# An antibody Fv against a Fusobacterium YcaO domain-containing protein

The target was a YcaO domain-containing protein from Fusobacterium, possibly a single domain of it.

Target sequence: MEEQSILNYCIKNFLKNYNTQPRFKASVDSKYIEVELFFSQGDLNPISVGFCSNYNSLNEGYCTAAINAFKNLDSSLLP

Starting Fv, numbered sequentially along each chain: VH: QVQLQESGPGLVKPSETLSLTCTVSGGSISRDKWSWVRQPPGKGLEWIGYIRYRGRTNYNPSLKSRLTISVDMSKSQFSLTLSSATAADTAVYYCARQGSRSSSSALDYWGQGTLVTVSS VL: DIVMTQSPLSLPVTPGEPASISCRSSQSDPLLRWFVERAWYLQKPGQSPQLLIYLDSNRYSGVPDRFSGSGSGTDFTLKISRVEAEDVGVYYCMQSLTGLITFGQGTRLEIK

Predicted structure:
């Protein structure tokens, strides 16, 4: 899935740029999927948030929302 | 310190609607997710669903068709209704805070629980 | 549907000795693991559940350091380095995926 490849790219760039793995907190409701992005385990506040409201599968939706969270943090993290 | 207290009828007739309210004190209903969990007597925990302060919900798929969770910000309350009750809905019902001040989705504050019996 | 399988279901322990409880998630998709959160709860006799460990290994406020958690793949484990009498109760593992919570069936820890 193209979204998976883009997400993996963003995660690798995040690790390279910030020297830590990203962490996600995801939620879904009646309107959209929301993904919060964090620098480290135990942080209280997200560093970015992304959303997805039009998706064909939950996996696609989670990936797209996570990609959008990376984009909102720093668009250079994307391919 | 945040405290949660369940209230509502302890006895519900079959086919009628089970209805409970959770009152939040020592803090406000904001930004967190507010959840219901139930535990049939002698059995394990089952997550029911949550509501966010702006009214968006997420429900356990097994209960979704009968389930409504609502929030009243002015009263610091959130409520549960489960229509078409059966004996299988007999349980201790807990309200809990989910997605606390930490970055996790864990349930960090729980009410004391209230037993609801579905019986004629 | 996601199933969380705990082992063992019954755990008699001599005070002062270690205990270990494992939990396995039926959710095996490697992509979705980025979005999974896992936790452990203790329900002492007659009480509401209480949070012990969140995000696999973080102790919740006030939880003694004899409790520790770890996870790998679909498996995660709670360890108690030295069981005390107040540790008696039922332990539940939990997985959260997008806020959808699934509990394990519970492990009853008893003093023998």

All structures and outcomes here were computed, and none was tested by experiment.

## The target strand around Lys25 and its neighbours

Round 1 combined heavy-chain K33R and G99P, and the pair was predicted to improve binding. Arg33 in CDR-H1, like the lysine before it, only grazed target Lys25, Ala26 and Ser27. In CDR-H3, Gly99 had merely brushed target Lys25, whereas Pro99 hydrogen-bonded to it through the backbone, as heavy-chain Ser102 now did too. Proline may have stiffened the loop in a useful shape, though neither mutation was tested alone. Both entered the baseline.

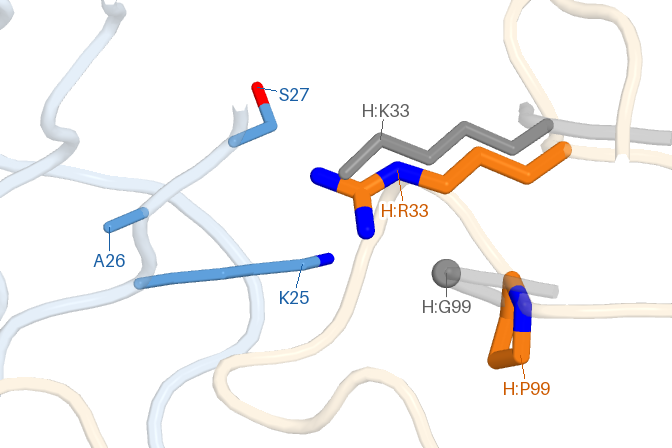
Heavy-chain K33R and G99P beside target Lys25, Ala26 and Ser27, with old side chains gray, new ones orange and target residues blue. Each close-up shows one of several predicted models, with close polar atoms joined by dashes; the text goes by what most predictions agree on, which may be fewer bonds.

In round 2, light-chain N58K and G99A gave a design that was inferior by the score. Asn58 in CDR-L2 had hydrogen-bonded to target Gln41, but the longer lysine made only glancing contact. Heavy-chain Ser103 also lost hold of that glutamine, and Ala99 in CDR-L3 added no firm contact in return. The baseline stood.

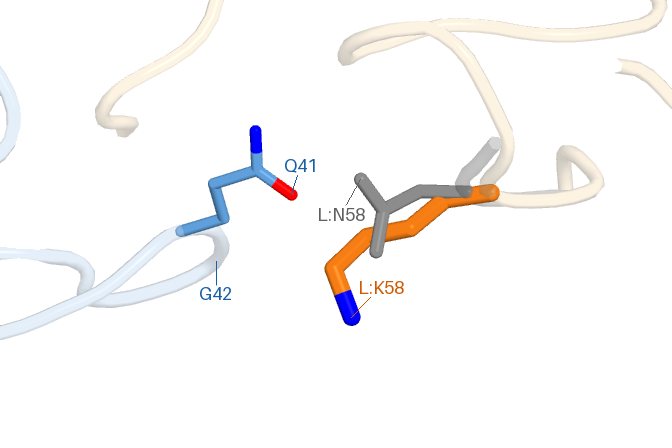
Light-chain N58K near target Gln41 and Gly42.

Round 3 tested heavy-chain Q98E alone, which was predicted to weaken binding and was dropped. Neither glutamine nor glutamate at this CDR-H3 position touched the target steadily, so the contacts did not explain the result.

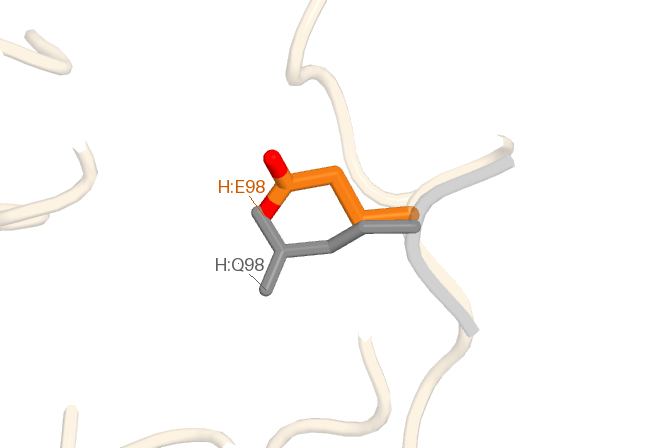
Heavy-chain Q98E, with no target residue close enough to be drawn.

Round 4 paired heavy-chain Q98E with light-chain T98L, and the complex was predicted to be greatly destabilized. Glu98 now formed a salt bridge with target Lys25, and the CDR-L3 leucine lay against target Tyr62 as threonine had. However, heavy-chain Ser102 and Ser103 lost their hydrogen bonds to target Leu44 and Gln41. The salt bridge may have come at the expense of the loop's fit. Neither mutation was kept.

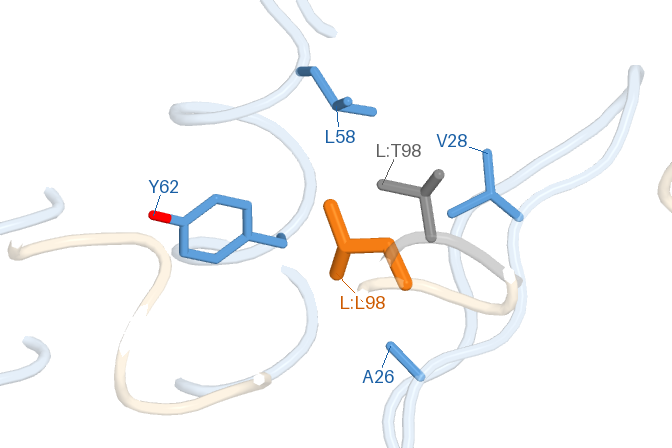
Light-chain T98L among target Ala26, Val28, Leu58 and Tyr62.

In round 5, heavy-chain Q98E with light-chain V36T left predicted binding essentially unchanged. Glu98 again paired with target Lys25, while heavy-chain Arg52, Ser102 and Ser103 lost hydrogen bonds to target Ser27, Leu44 and Arg23, respectively. In CDR-L1, Thr36 gave up valine's faint contact with target Arg23. Gains and losses may have cancelled, and the baseline was retained.

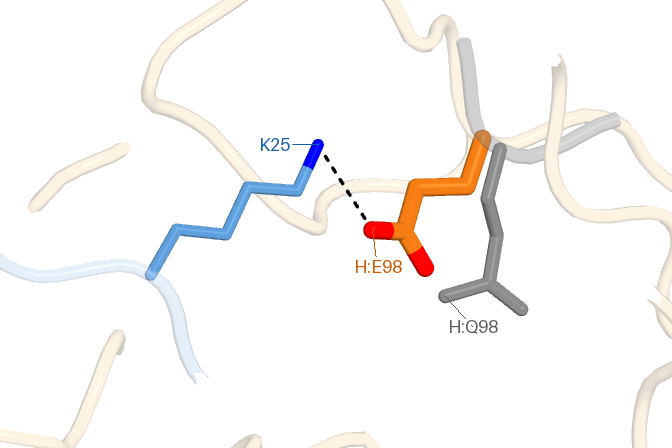
Heavy-chain Q98E beside target Lys25.

## The Gln41 loop and the target's hydrophobic patch

Round 6 introduced heavy-chain S103L and light-chain N58T, which together were predicted to impair binding severely. Ser103 in CDR-H3 had hydrogen-bonded to target Arg23 and to the backbones of Gln41 and Asp43. Leucine rested against target Arg23, Phe38 and Gln41 but made none of those bonds, and Thr58 lost asparagine's bond to Gln41. This polar loop appeared to favor hydrogen-bond partners over hydrophobic bulk. Both mutations were discarded.

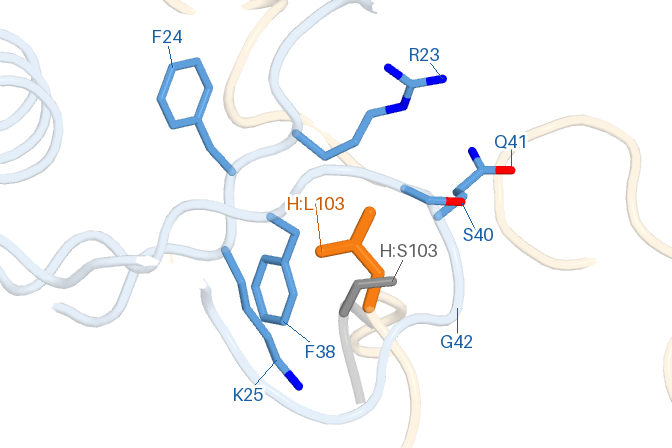
Heavy-chain S103L among target Arg23, Phe38, Gln41 and neighbouring residues.

With light-chain W34F and V36N in round 7, the Fv was predicted to bind more weakly. Trp34 in CDR-L1 had covered target Ile11, Pro22 and Phe24, and the smaller phenylalanine no longer reached Pro22. Asn36, like valine, scarcely met target Arg23. Light-chain Leu32 and Phe35 also lost packing, suggesting a looser fit along the loop, and the pair was rejected.

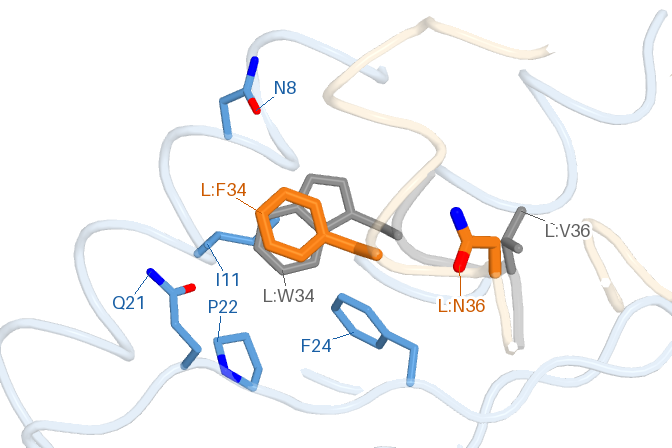
Light-chain W34F and V36N, shown with target Asn8, Ile11, Gln21, Pro22 and Phe24.

Round 8, heavy-chain S105A plus light-chain F35L, was inferior by the score and was not carried forward. Position 105 in CDR-H3 only skimmed target Lys25 with either side chain. Light-chain Phe35 had nestled among target Phe24, Ala26, Val35, Tyr62 and Ala66, but leucine retained only Ala26 and Tyr62. It probably underfilled this hydrophobic site, although heavy-chain Ser103 also lost hydrogen bonds.

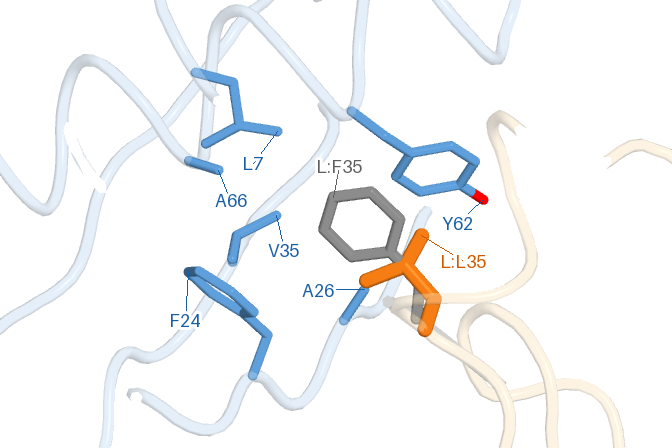
Light-chain F35L among target Leu7, Phe24, Ala26, Val35, Tyr62 and Ala66.

Heavy-chain S100E and light-chain L31Y followed in round 9 and were predicted to destabilize the complex. Where Ser100 in CDR-H3 had made only light contact, glutamate gained a salt bridge and a backbone hydrogen bond with target Lys25, but it also approached the like-charged target Glu36. In CDR-L1, Leu31 had lain against target Gln4, Asn59 and Cys63, whereas tyrosine kept only Gln4. Repulsion or poorer packing could have been responsible, and the baseline held.

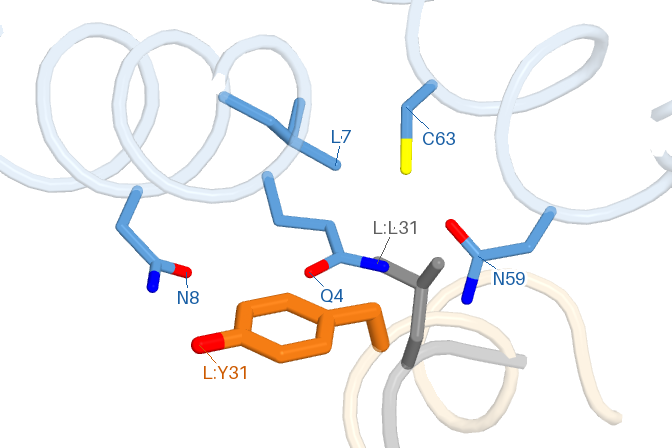
Light-chain L31Y near target Gln4, Leu7, Asn8, Asn59 and Cys63.

## The helix bearing Tyr62

Round 10 combined the heavy-chain reversion R33K with light-chain T98L, and this design was predicted to bind more tightly. Lys33 hydrogen-bonded to target Ser27, which arginine had only brushed. Leu98 extended threonine's packing on target Tyr62 to Leu58, a good match between nonpolar side chains. Heavy-chain Tyr50 and Thr57 also gained hydrogen bonds to the backbones of target Val28 and Ser30. Both mutations joined the baseline. The contrast with round 4 suggested that the effect of T98L depended on the mutations accompanying it.

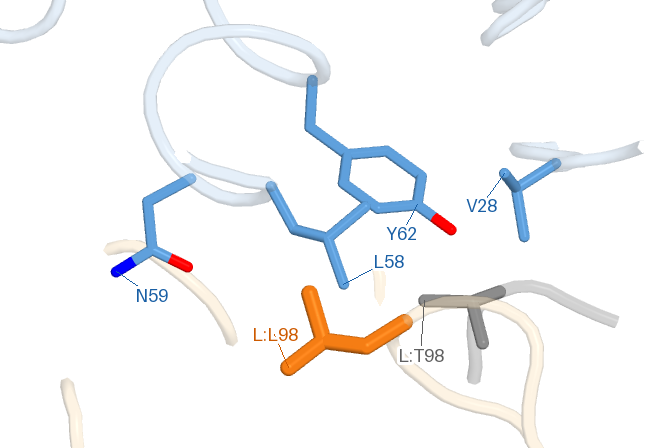
Light-chain T98L beside target Val28, Leu58, Asn59 and Tyr62.

In round 11, light-chain L31G and G99A were predicted to impair binding. Gly31 made a backbone hydrogen bond to target Gln4 but surrendered leucine's packing on Gln4 and Cys63. Ala99 kept glycine's backbone bond to target Tyr62 and added contact with Ser27 and Val28, while several heavy-chain contacts disappeared. The methyl group apparently did not make up for these losses, and the pair was set aside.

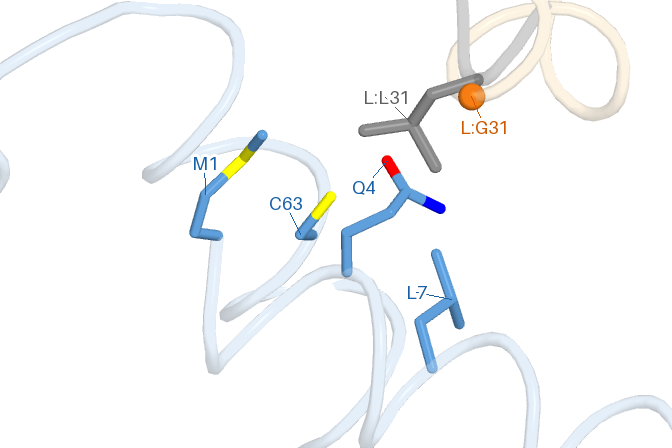
Light-chain L31G near target Met1, Gln4, Leu7 and Cys63.

Round 12 brought light-chain F35L and L98M, a combination far inferior by the score. Met98 preserved leucine's packing on target Leu58 and Tyr62 and added a backbone hydrogen bond. Leu35, however, kept only Tyr62, losing phenylalanine's contacts with target Leu7, Phe24, Val35 and Ala66. Light-chain Trp34 traded target Ile11 and Gln21 for Leu7, Tyr62 and Ala66, as though sliding into the vacancy. As in round 8, leucine seemed too small, and the baseline was unchanged.

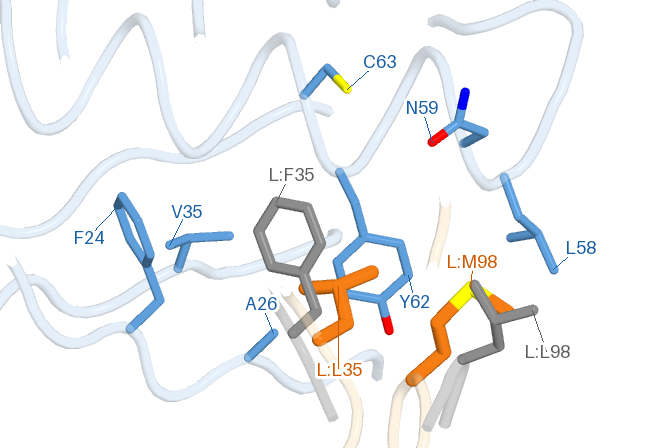
Light-chain F35L and L98M among target Phe24, Val35, Leu58, Tyr62 and neighbouring residues.

## CDR-H3, CDR-L1 and the acidic site facing CDR-H2

Heavy-chain S104G was the sole mutation in round 13, and it was predicted to destabilize the complex drastically. Ser104 in CDR-H3 had hydrogen-bonded to target Lys25 through its backbone, but the glycine variant could not be placed reliably on the target. Glycine can make the same backbone bond, so its added flexibility was a plausible cause. Serine was retained.

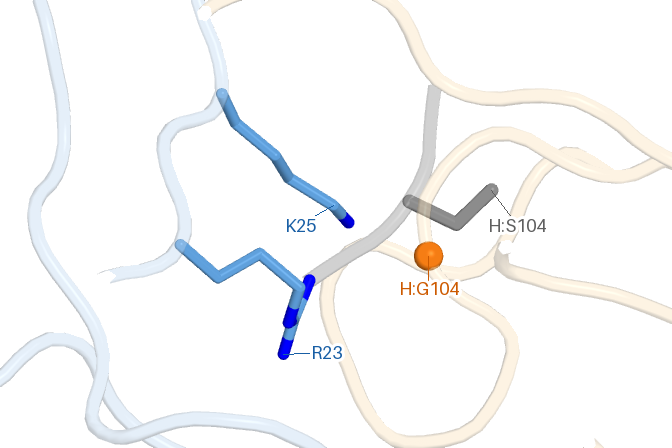
Heavy-chain S104G beside target Arg23 and Lys25.

Round 14 tested light-chain V36T by itself, and the result was superior by the score. Valine had scarcely touched target Arg23, and threonine made no lasting contact. Heavy-chain Lys33 gained a hydrogen bond to the backbone of target Ala26, but other contacts were lost, leaving no clear explanation for the gain. Thr36 became part of the baseline.

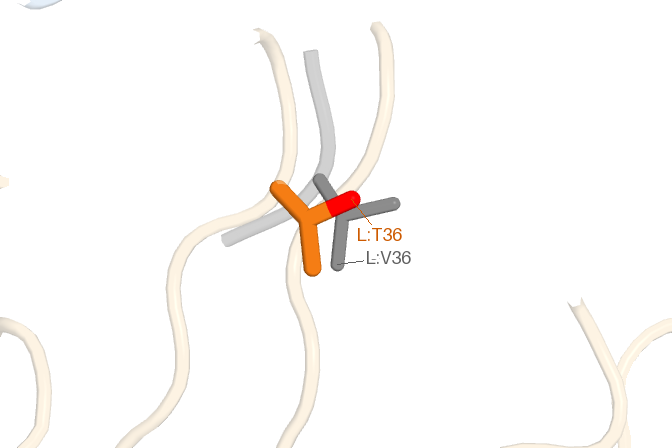
Light-chain V36T, with no target residue near enough to appear.

In round 15, heavy-chain R52L and light-chain W34L were predicted to weaken binding sharply. Arg52 in CDR-H2 had formed a salt bridge with target Glu34, and Trp34 had spanned target Ile11, Gln21, Pro22 and Phe24. Leucine offered neither the charge nor the broad ring, and no dependable binding arrangement emerged. Either loss could have dominated, and both mutations were rejected.

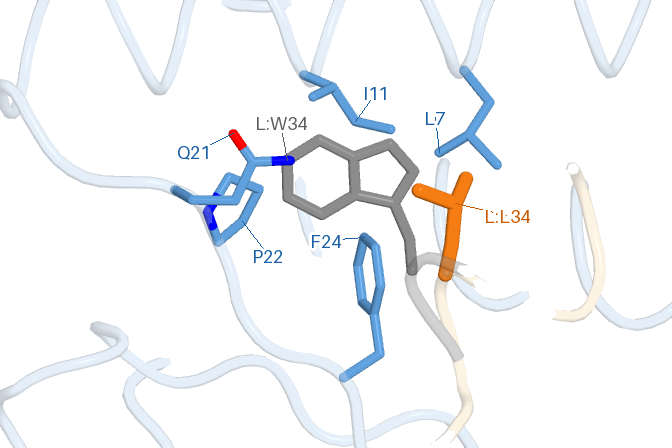
Light-chain W34L, shown with target Leu7, Ile11, Gln21, Pro22 and Phe24.

Round 16 joined heavy-chain R52N to light-chain L31F, and the Fv was predicted to bind much more weakly. The short, neutral Asn52 lost the salt bridge to target Glu34 and only grazed Asp29, while heavy-chain Lys33 lost its bonds to target Ala26 and Ser27. Phe31 kept leucine's packing on target Gln4 and Leu7 and added Cys63, which made the loss of arginine the likelier cause. The baseline was kept.

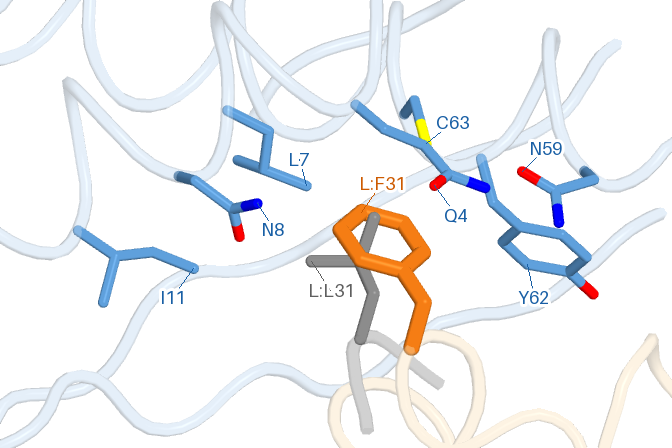
Light-chain L31F among target Gln4, Leu7, Cys63 and neighbouring residues.

## The complete interface

The best design was the round 14 baseline, which differed from the start by heavy-chain G99P and light-chain V36T and T98L. It was far superior to the starting Fv by the score, and its interface was predicted with confidence.

Final sequence: VH: QVQLQESGPGLVKPSETLSLTCTVSGGSISRDKWSWVRQPPGKGLEWIGYIRYRGRTNYNPSLKSRLTISVDMSKSQFSLTLSSATAADTAVYYCARQPSRSSSSALDYWGQGTLVTVSS VL: DIVMTQSPLSLPVTPGEPASISCRSSQSDPLLRWFTERAWYLQKPGQSPQLLIYLDSNRYSGVPDRFSGSGSGTDFTLKISRVEAEDVGVYYCMQSLLGLITFGQGTRLEIK

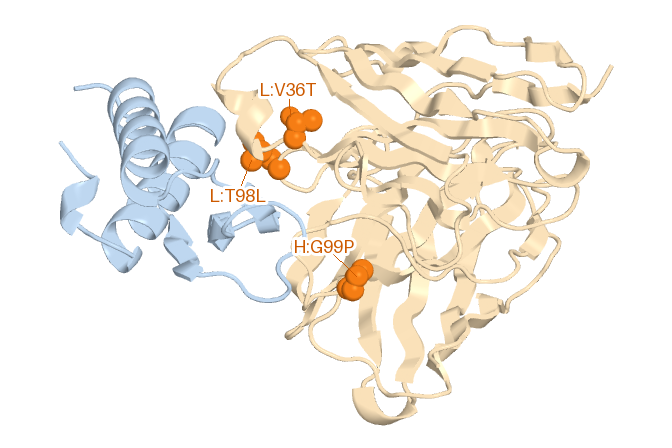
The whole final complex, with the target pale blue, the Fv pale orange and the side chains that differ from the start as orange spheres.

The predictions favored large hydrophobic side chains on the light-chain side. Trp34 covered target Ile11, Pro22 and Phe24, while Phe35 filled the site lined by target Leu7, Phe24, Val35, Tyr62 and Ala66. Leucines at light-chain positions 31, 32 and 98 completed the packing against the target's helices.

On the heavy-chain side, the predictions favored polar contacts. Arg52 and Arg56 paired with target Glu34 and Asp29, and Lys33 bonded to target Ala26 and Ser27. In CDR-H3, Pro99 and the small serines at 102 to 104 supplied backbone hydrogen bonds to target Lys25, Asp43 and Leu44.

The changes to avoid, by these predictions, were shrinking light-chain Trp34 or Phe35, removing the charge of heavy-chain Arg52, and placing leucine at heavy-chain 103 or glycine at 104. Adding glutamate opposite target Lys25 never improved a design, even when a salt bridge formed. Of these changes, only S104G and Q98E were tested alone, so the other preferences remained inferences from paired mutations.